Biochemist: How does a minibinder grip a site that mixes greasy, aromatic side chains with a strand whose polar backbone needs hydrogen-bond partners? Our target is an immunoglobulin V-set domain-containing protein from the Elapidae snakes.

Target sequence: QCYLLWVMKWAFEFSKLSVDHLITKSGENVTFKYWSNSDVAVNRMTWERVQPDCVDLIIQCADSEMPVYGSDYQNRVECISESSILLRDVTASDYGMYRFSYHKVNGENGTGWIKLTTNSNGKLKESI

Starting binder: SELLRRMRRRLRRMMFDPYDVLAGVGEEEAEQAQEGQRVRVPASPATKARLERMFLRMLRLQRAIQAVERAEAAQ

Structural biologist: It has to cover the nonpolar surface while satisfying the polar groups it buries. Every structure and outcome here is computed rather than measured.

Biochemist: Is binding up, down or flat after L22Y+M58G?

Structural biologist: Far down, by prediction. In the binder's first helix, Leu22 nestles against target Trp10, Leu17, Met97 and Trp113, while Met58 in the third only grazes the target. The mutant cannot be placed reliably. Tyrosine might crowd that patch, or glycine might weaken its helix. The start remains the working design.

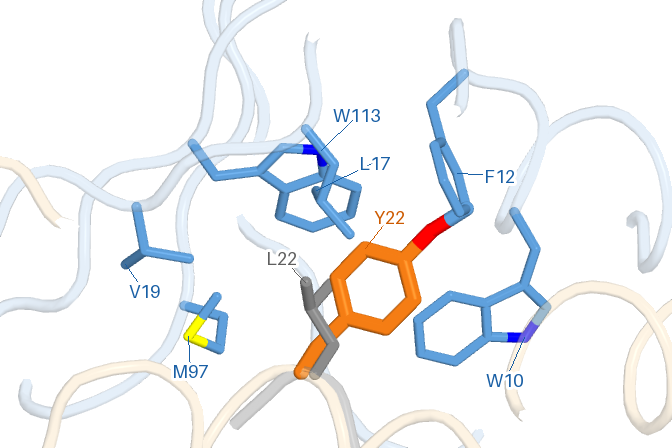
L22Y near target Trp10, Leu17, Met97 and Trp113, with the old side chain gray, the new one orange and target residues blue. In every panel, a dashed line is a polar contact in that particular model; a bond that most other predictions lack is treated as absent in the text.

Biochemist: Does M15Q leave binding unchanged?

Structural biologist: No, predicted binding goes up. Met15, in the binder's first helix, lies against target Leu4, Trp6 and Val7. Glutamine contacts Leu5, Trp6 and Val7 and hydrogen-bonds to the backbone of the latter two, which may help in this setting. M15Q joins the working design.

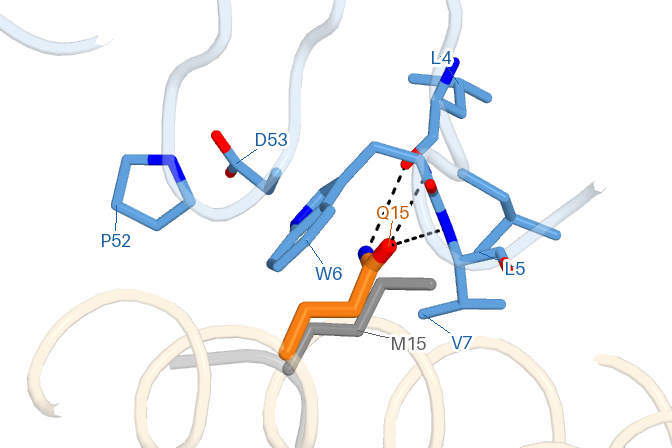
M15Q beside target Leu4, Leu5, Trp6 and Val7.

Biochemist: Any binding benefit from V41Y?

Structural biologist: None. It's a large predicted liability here, so valine stays. Binder Val41, on the short strand, pairs backbones with target Val19 and touches His21. The mutant yields no trustworthy complex, leaving the cause unclear.

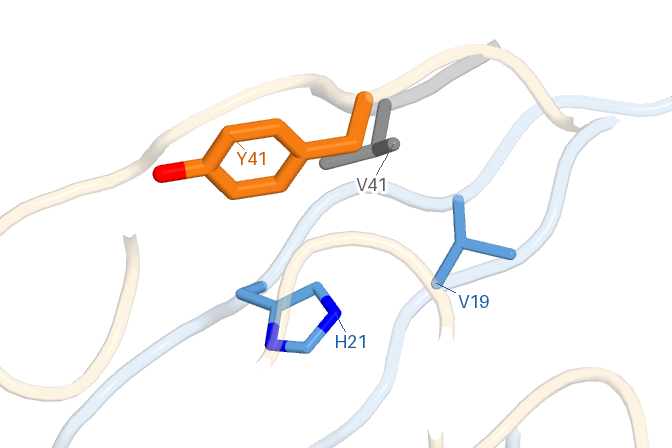
V41Y beside target Val19 and His21.

Biochemist: Up, down or flat after F55H?

Structural biologist: About flat in the prediction, and it isn't kept. On the binder's third helix, phenylalanine meets target Trp10 and Phe14, whereas histidine meets Met8, Ala11 and Phe14. A more polar ring seems tolerable.

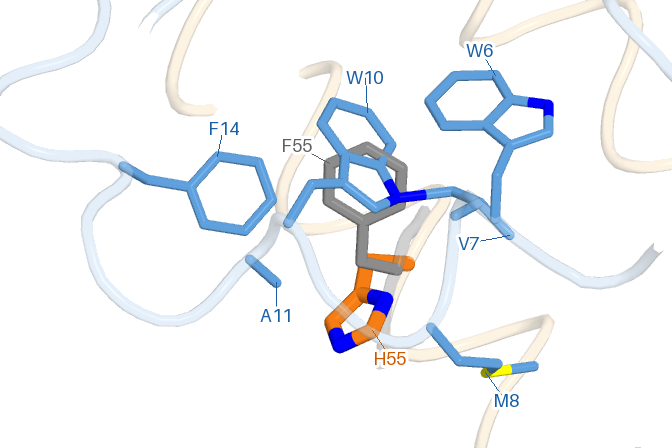
F55H among target Met8, Trp10, Ala11 and Phe14.

Biochemist: Does V39R leave binding as it was?

Structural biologist: No, modelled binding falls sharply, so it's dropped. This strand position still pairs with target His21, but binder Gln37 loses its backbone bond to target Ile23, and binder Gln15 loses target Val7. The long, charged side chain may shift how the binder sits.

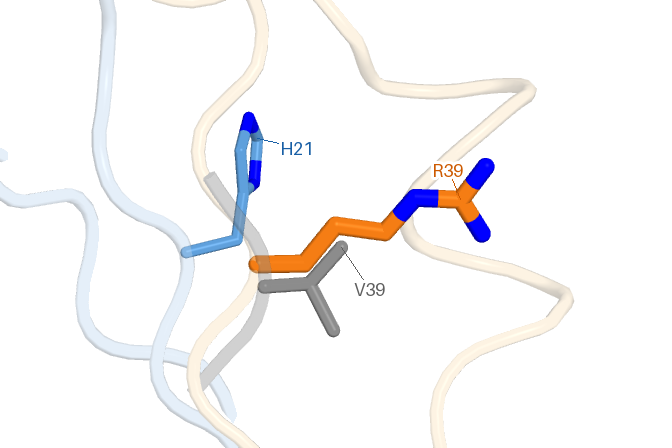
V39R next to target His21.

Biochemist: Is anything gained from R40E?

Structural biologist: No real benefit or harm is predicted, so arginine stays. Reversing this strand residue's charge trades a salt bridge with target Asp20 for a hydrogen bond to Ser18, suggesting that the bridge is replaceable.

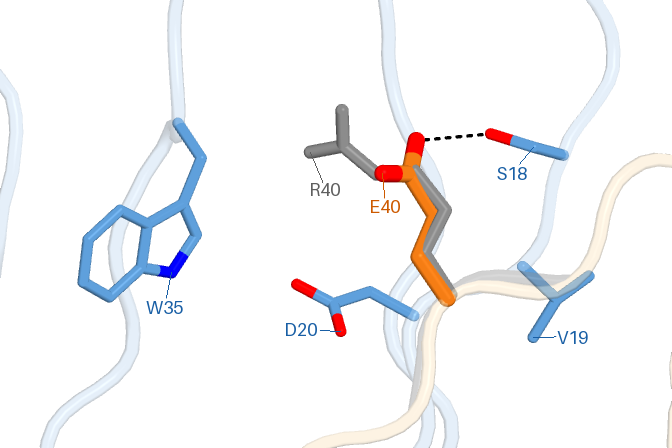
R40E near target Ser18 and Asp20.

Biochemist: Which way does binding go with A23V+F55L?

Structural biologist: Steeply down, as computed, and neither is kept. Binder Ala23, in the first helix, touches target Met97 and bonds through its backbone to Lys115, while binder Phe55 rests on target Trp10 and Phe14. No dependable arrangement emerges for the mutant. Branched valine may fit poorly, or the lost ring may matter.

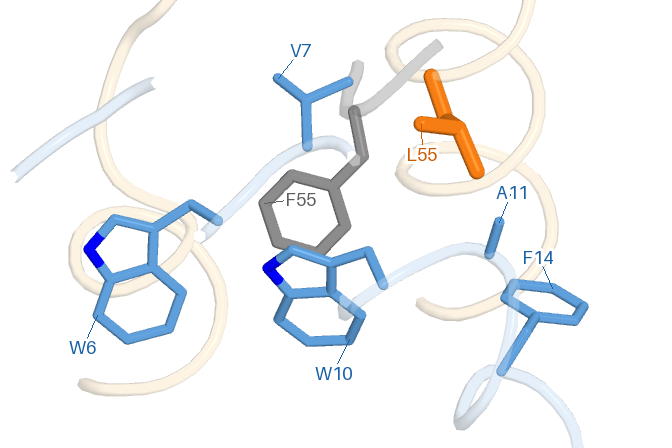
F55L near target Trp10 and Phe14.

Biochemist: Is binding unchanged by P18F?

Structural biologist: No, it's predicted to rise. Proline in the binder's first helix hardly reaches target Trp6, whereas phenylalanine contacts Trp6, Val7, Phe12 and Phe14. Binder Gln15 also gains a bond to target Pro52's backbone, though binder Lys48 leaves target Leu17. The ring probably fills an aromatic cluster, and removing proline may steady the helix. The working design now carries M15Q+P18F.

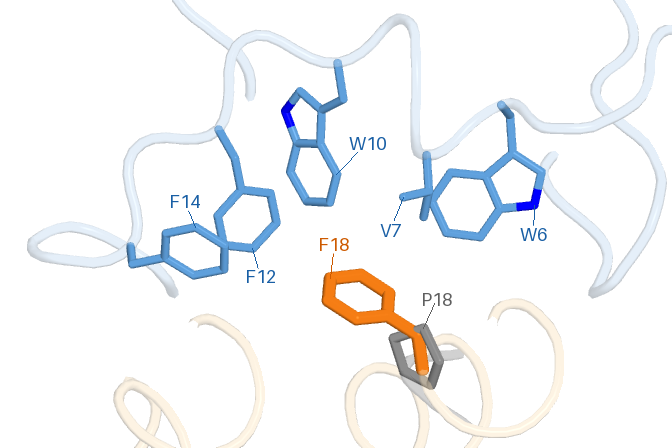
P18F among target Trp6, Val7, Phe12 and Phe14.

Biochemist: Any benefit from F16W?

Structural biologist: Little benefit or harm is expected, so phenylalanine stays. Either ring at this first-helix position lies against target Pro52 and Asp53, and the extra bulk finds no new partner.

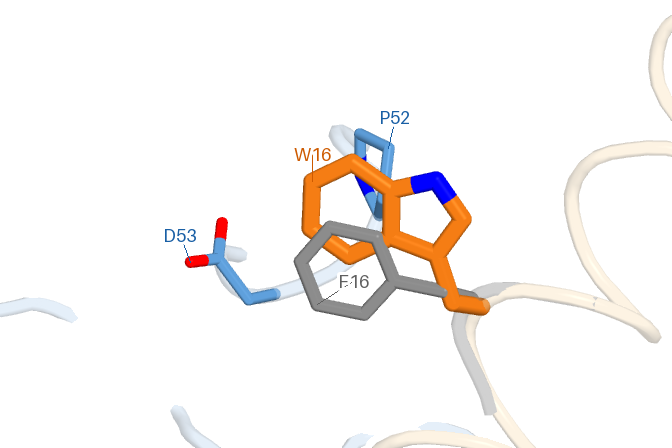
F16W beside target Pro52 and Asp53.

Biochemist: Up, down or flat with V25A+A30G?

Structural biologist: Down, in the model, so both are discarded. Binder Val25, in a loop, covers target Val19 and bonds through its backbone to His21, which binder Ala30 touches from the second helix. The smaller replacements only skim that surface, and neighboring contacts with target Ile23 disappear. Lost packing or glycine's flexibility could be responsible.

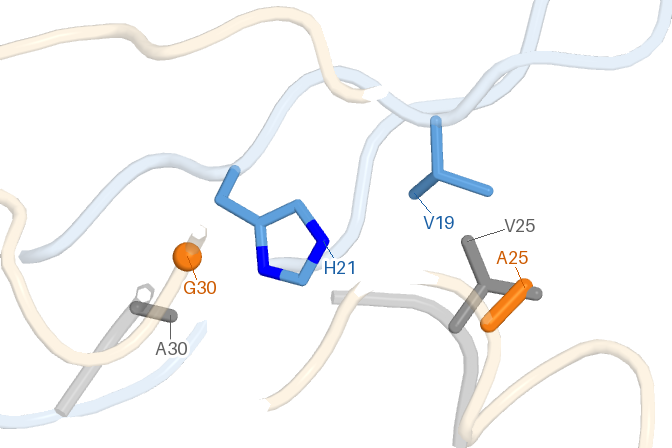
V25A+A30G near target Val19 and His21.

Biochemist: Does E31A leave binding unchanged?

Structural biologist: Yes, essentially unchanged by prediction, and it isn't adopted. Neither side chain at this second-helix position makes lasting contact with the target.

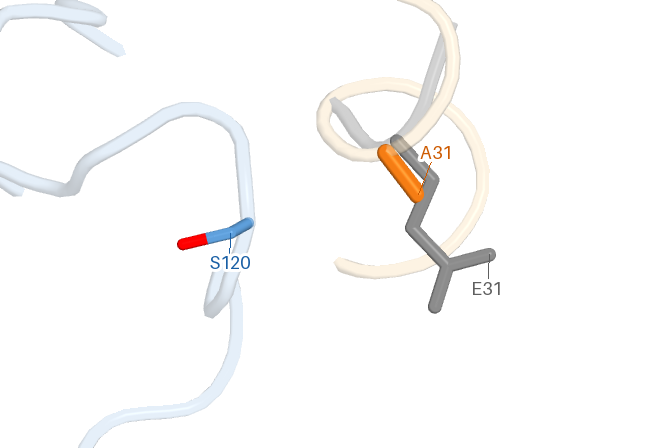
E31A with target Ser120.

Biochemist: Does binding benefit from V25Y?

Structural biologist: No, the predicted penalty is large, and valine remains. Tyrosine preserves the loop's contacts and adds a bond to target Val19's backbone. Farther away, however, binder Leu11 and Gln15 lose target Leu5, and Gln15 loses its bond to target Trp6. Accommodating the ring may displace the first helix.

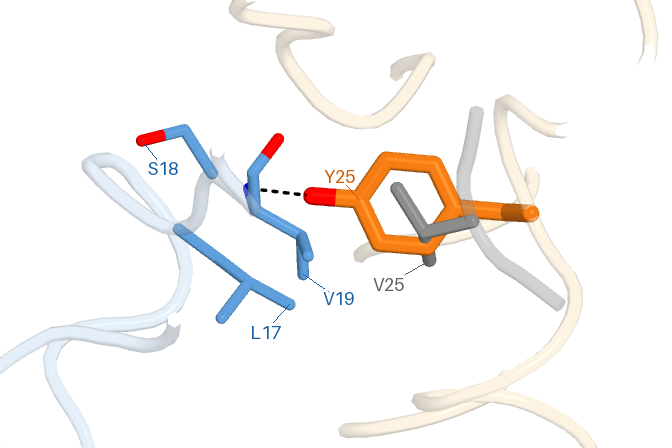
V25Y beside target Leu17, Ser18 and Val19.

Biochemist: Does binding rise, fall or hold after Q62P?

Structural biologist: It's predicted to fall, so glutamine stays. Both residues touch target Met8, so contacts don't explain it. Proline lacks a backbone amide hydrogen and may disrupt the binder's third helix.

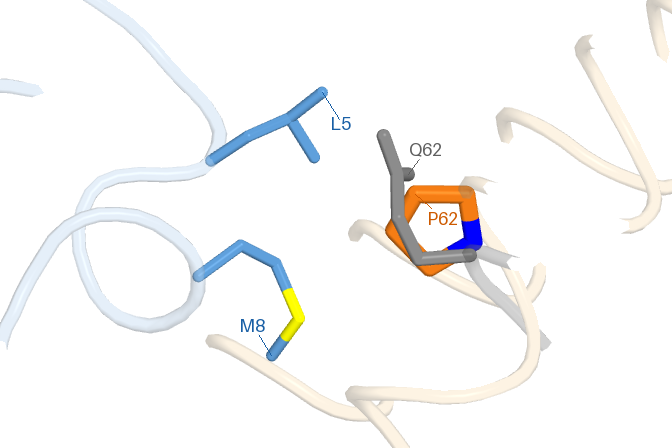
Q62P near target Leu5 and Met8.

Biochemist: Is binding the same with R12K+Q15V?

Structural biologist: Yes, about the same as modelled, and neither is kept. At binder position 12, neither arginine nor lysine holds a steady contact in this comparison. Binder Val15 touches only target Trp6, giving up glutamine's bonds to the backbone of Trp6, Val7 and Pro52. Those bonds apparently aren't essential in this background.

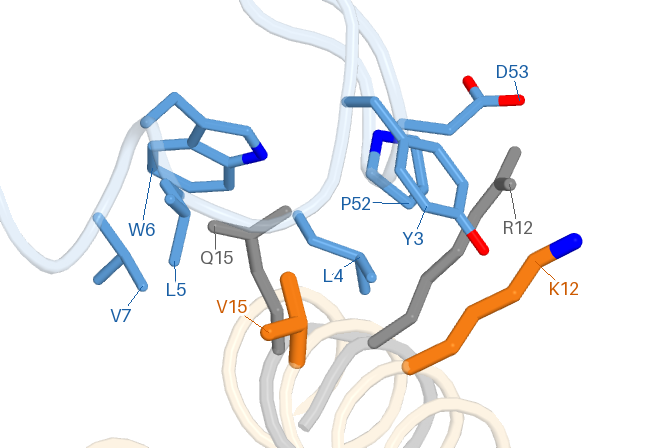
R12K+Q15V near target Leu5, Trp6, Val7, Pro52 and Asp53.

Biochemist: Any binding benefit from E27A?

Structural biologist: No appreciable benefit or harm is predicted, so glutamate stays. The binder's second helix loses a salt bridge to target Lys115, and alanine just brushes His21. That charge pair may barely repay the cost of shedding water.

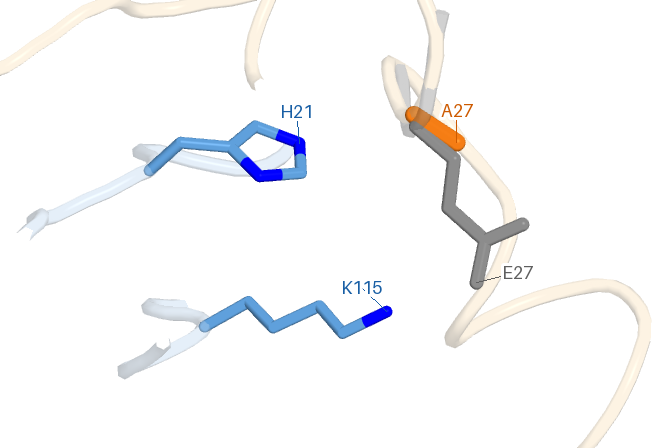
E27A near target His21 and Lys115.

Biochemist: Up, down or flat after R38Q+V41Y?

Structural biologist: Up, by prediction, and both are kept. In a binder loop, Arg38 forms a salt bridge with target Asp20 and touches Trp35. Glutamine instead hydrogen-bonds to Asp20 and the Lys33 backbone, fitting against both and Ile114. Binder Tyr41 retains the backbone pairing with target Val19 and leans on His21. Elsewhere, binder Arg40 gains a bond to target Trp35's backbone, while binder Glu27 and Gln37 lose their bonds to the target.

V41Y alone fares badly in the earlier design, so context seems to matter. This mutant differs from that one by both R38Q and P18F, so no single substitution can take the credit.

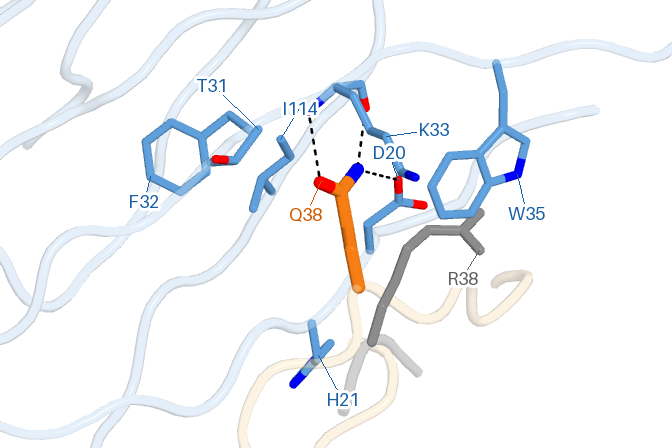
R38Q among target Asp20, Lys33, Trp35 and Ile114.

Biochemist: Which design comes out best overall?

Structural biologist: M15Q+P18F+R38Q+V41Y, which has a confidently modelled interface and far better predicted binding than the start.

Its sequence: SELLRRMRRRLRRMQFDFYDVLAGVGEEEAEQAQEGQQVRYPASPATKARLERMFLRMLRLQRAIQAVERAEAAQ

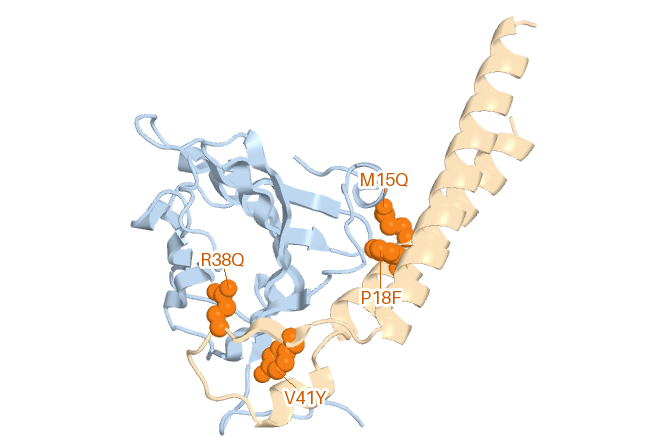
The final complex, with the target pale blue, the binder pale orange and the substituted side chains as orange spheres.

Biochemist: So what does this target want from a binder?

Structural biologist: The predictions favor nonpolar helix faces alongside a paired strand. Binder Phe18 and Phe55 supply rings around target Phe12 and Phe14, with histidine tolerated at 55, while binder Tyr19, Leu22 and small Ala23 cover target Met97. At binder position 15, glutamine is preferred to methionine, though its hydrogen bonds appear dispensable.

Binder positions 36, 39, 41 and 43 pair with the target backbone from Ile23 to Leu17. Nearby, the predictions favor valine at binder positions 25 and 39, and Gln38 together with Tyr41. The salt bridges from binder Glu27 and Arg40 each seem optional.

In the binder, they argue against tyrosine at 25, arginine at 39, proline at 62, shrinking 25 and 30 together, and the pairs L22Y+M58G and A23V+F55L. They support Tyr41 only in the company of Gln38 and Phe18.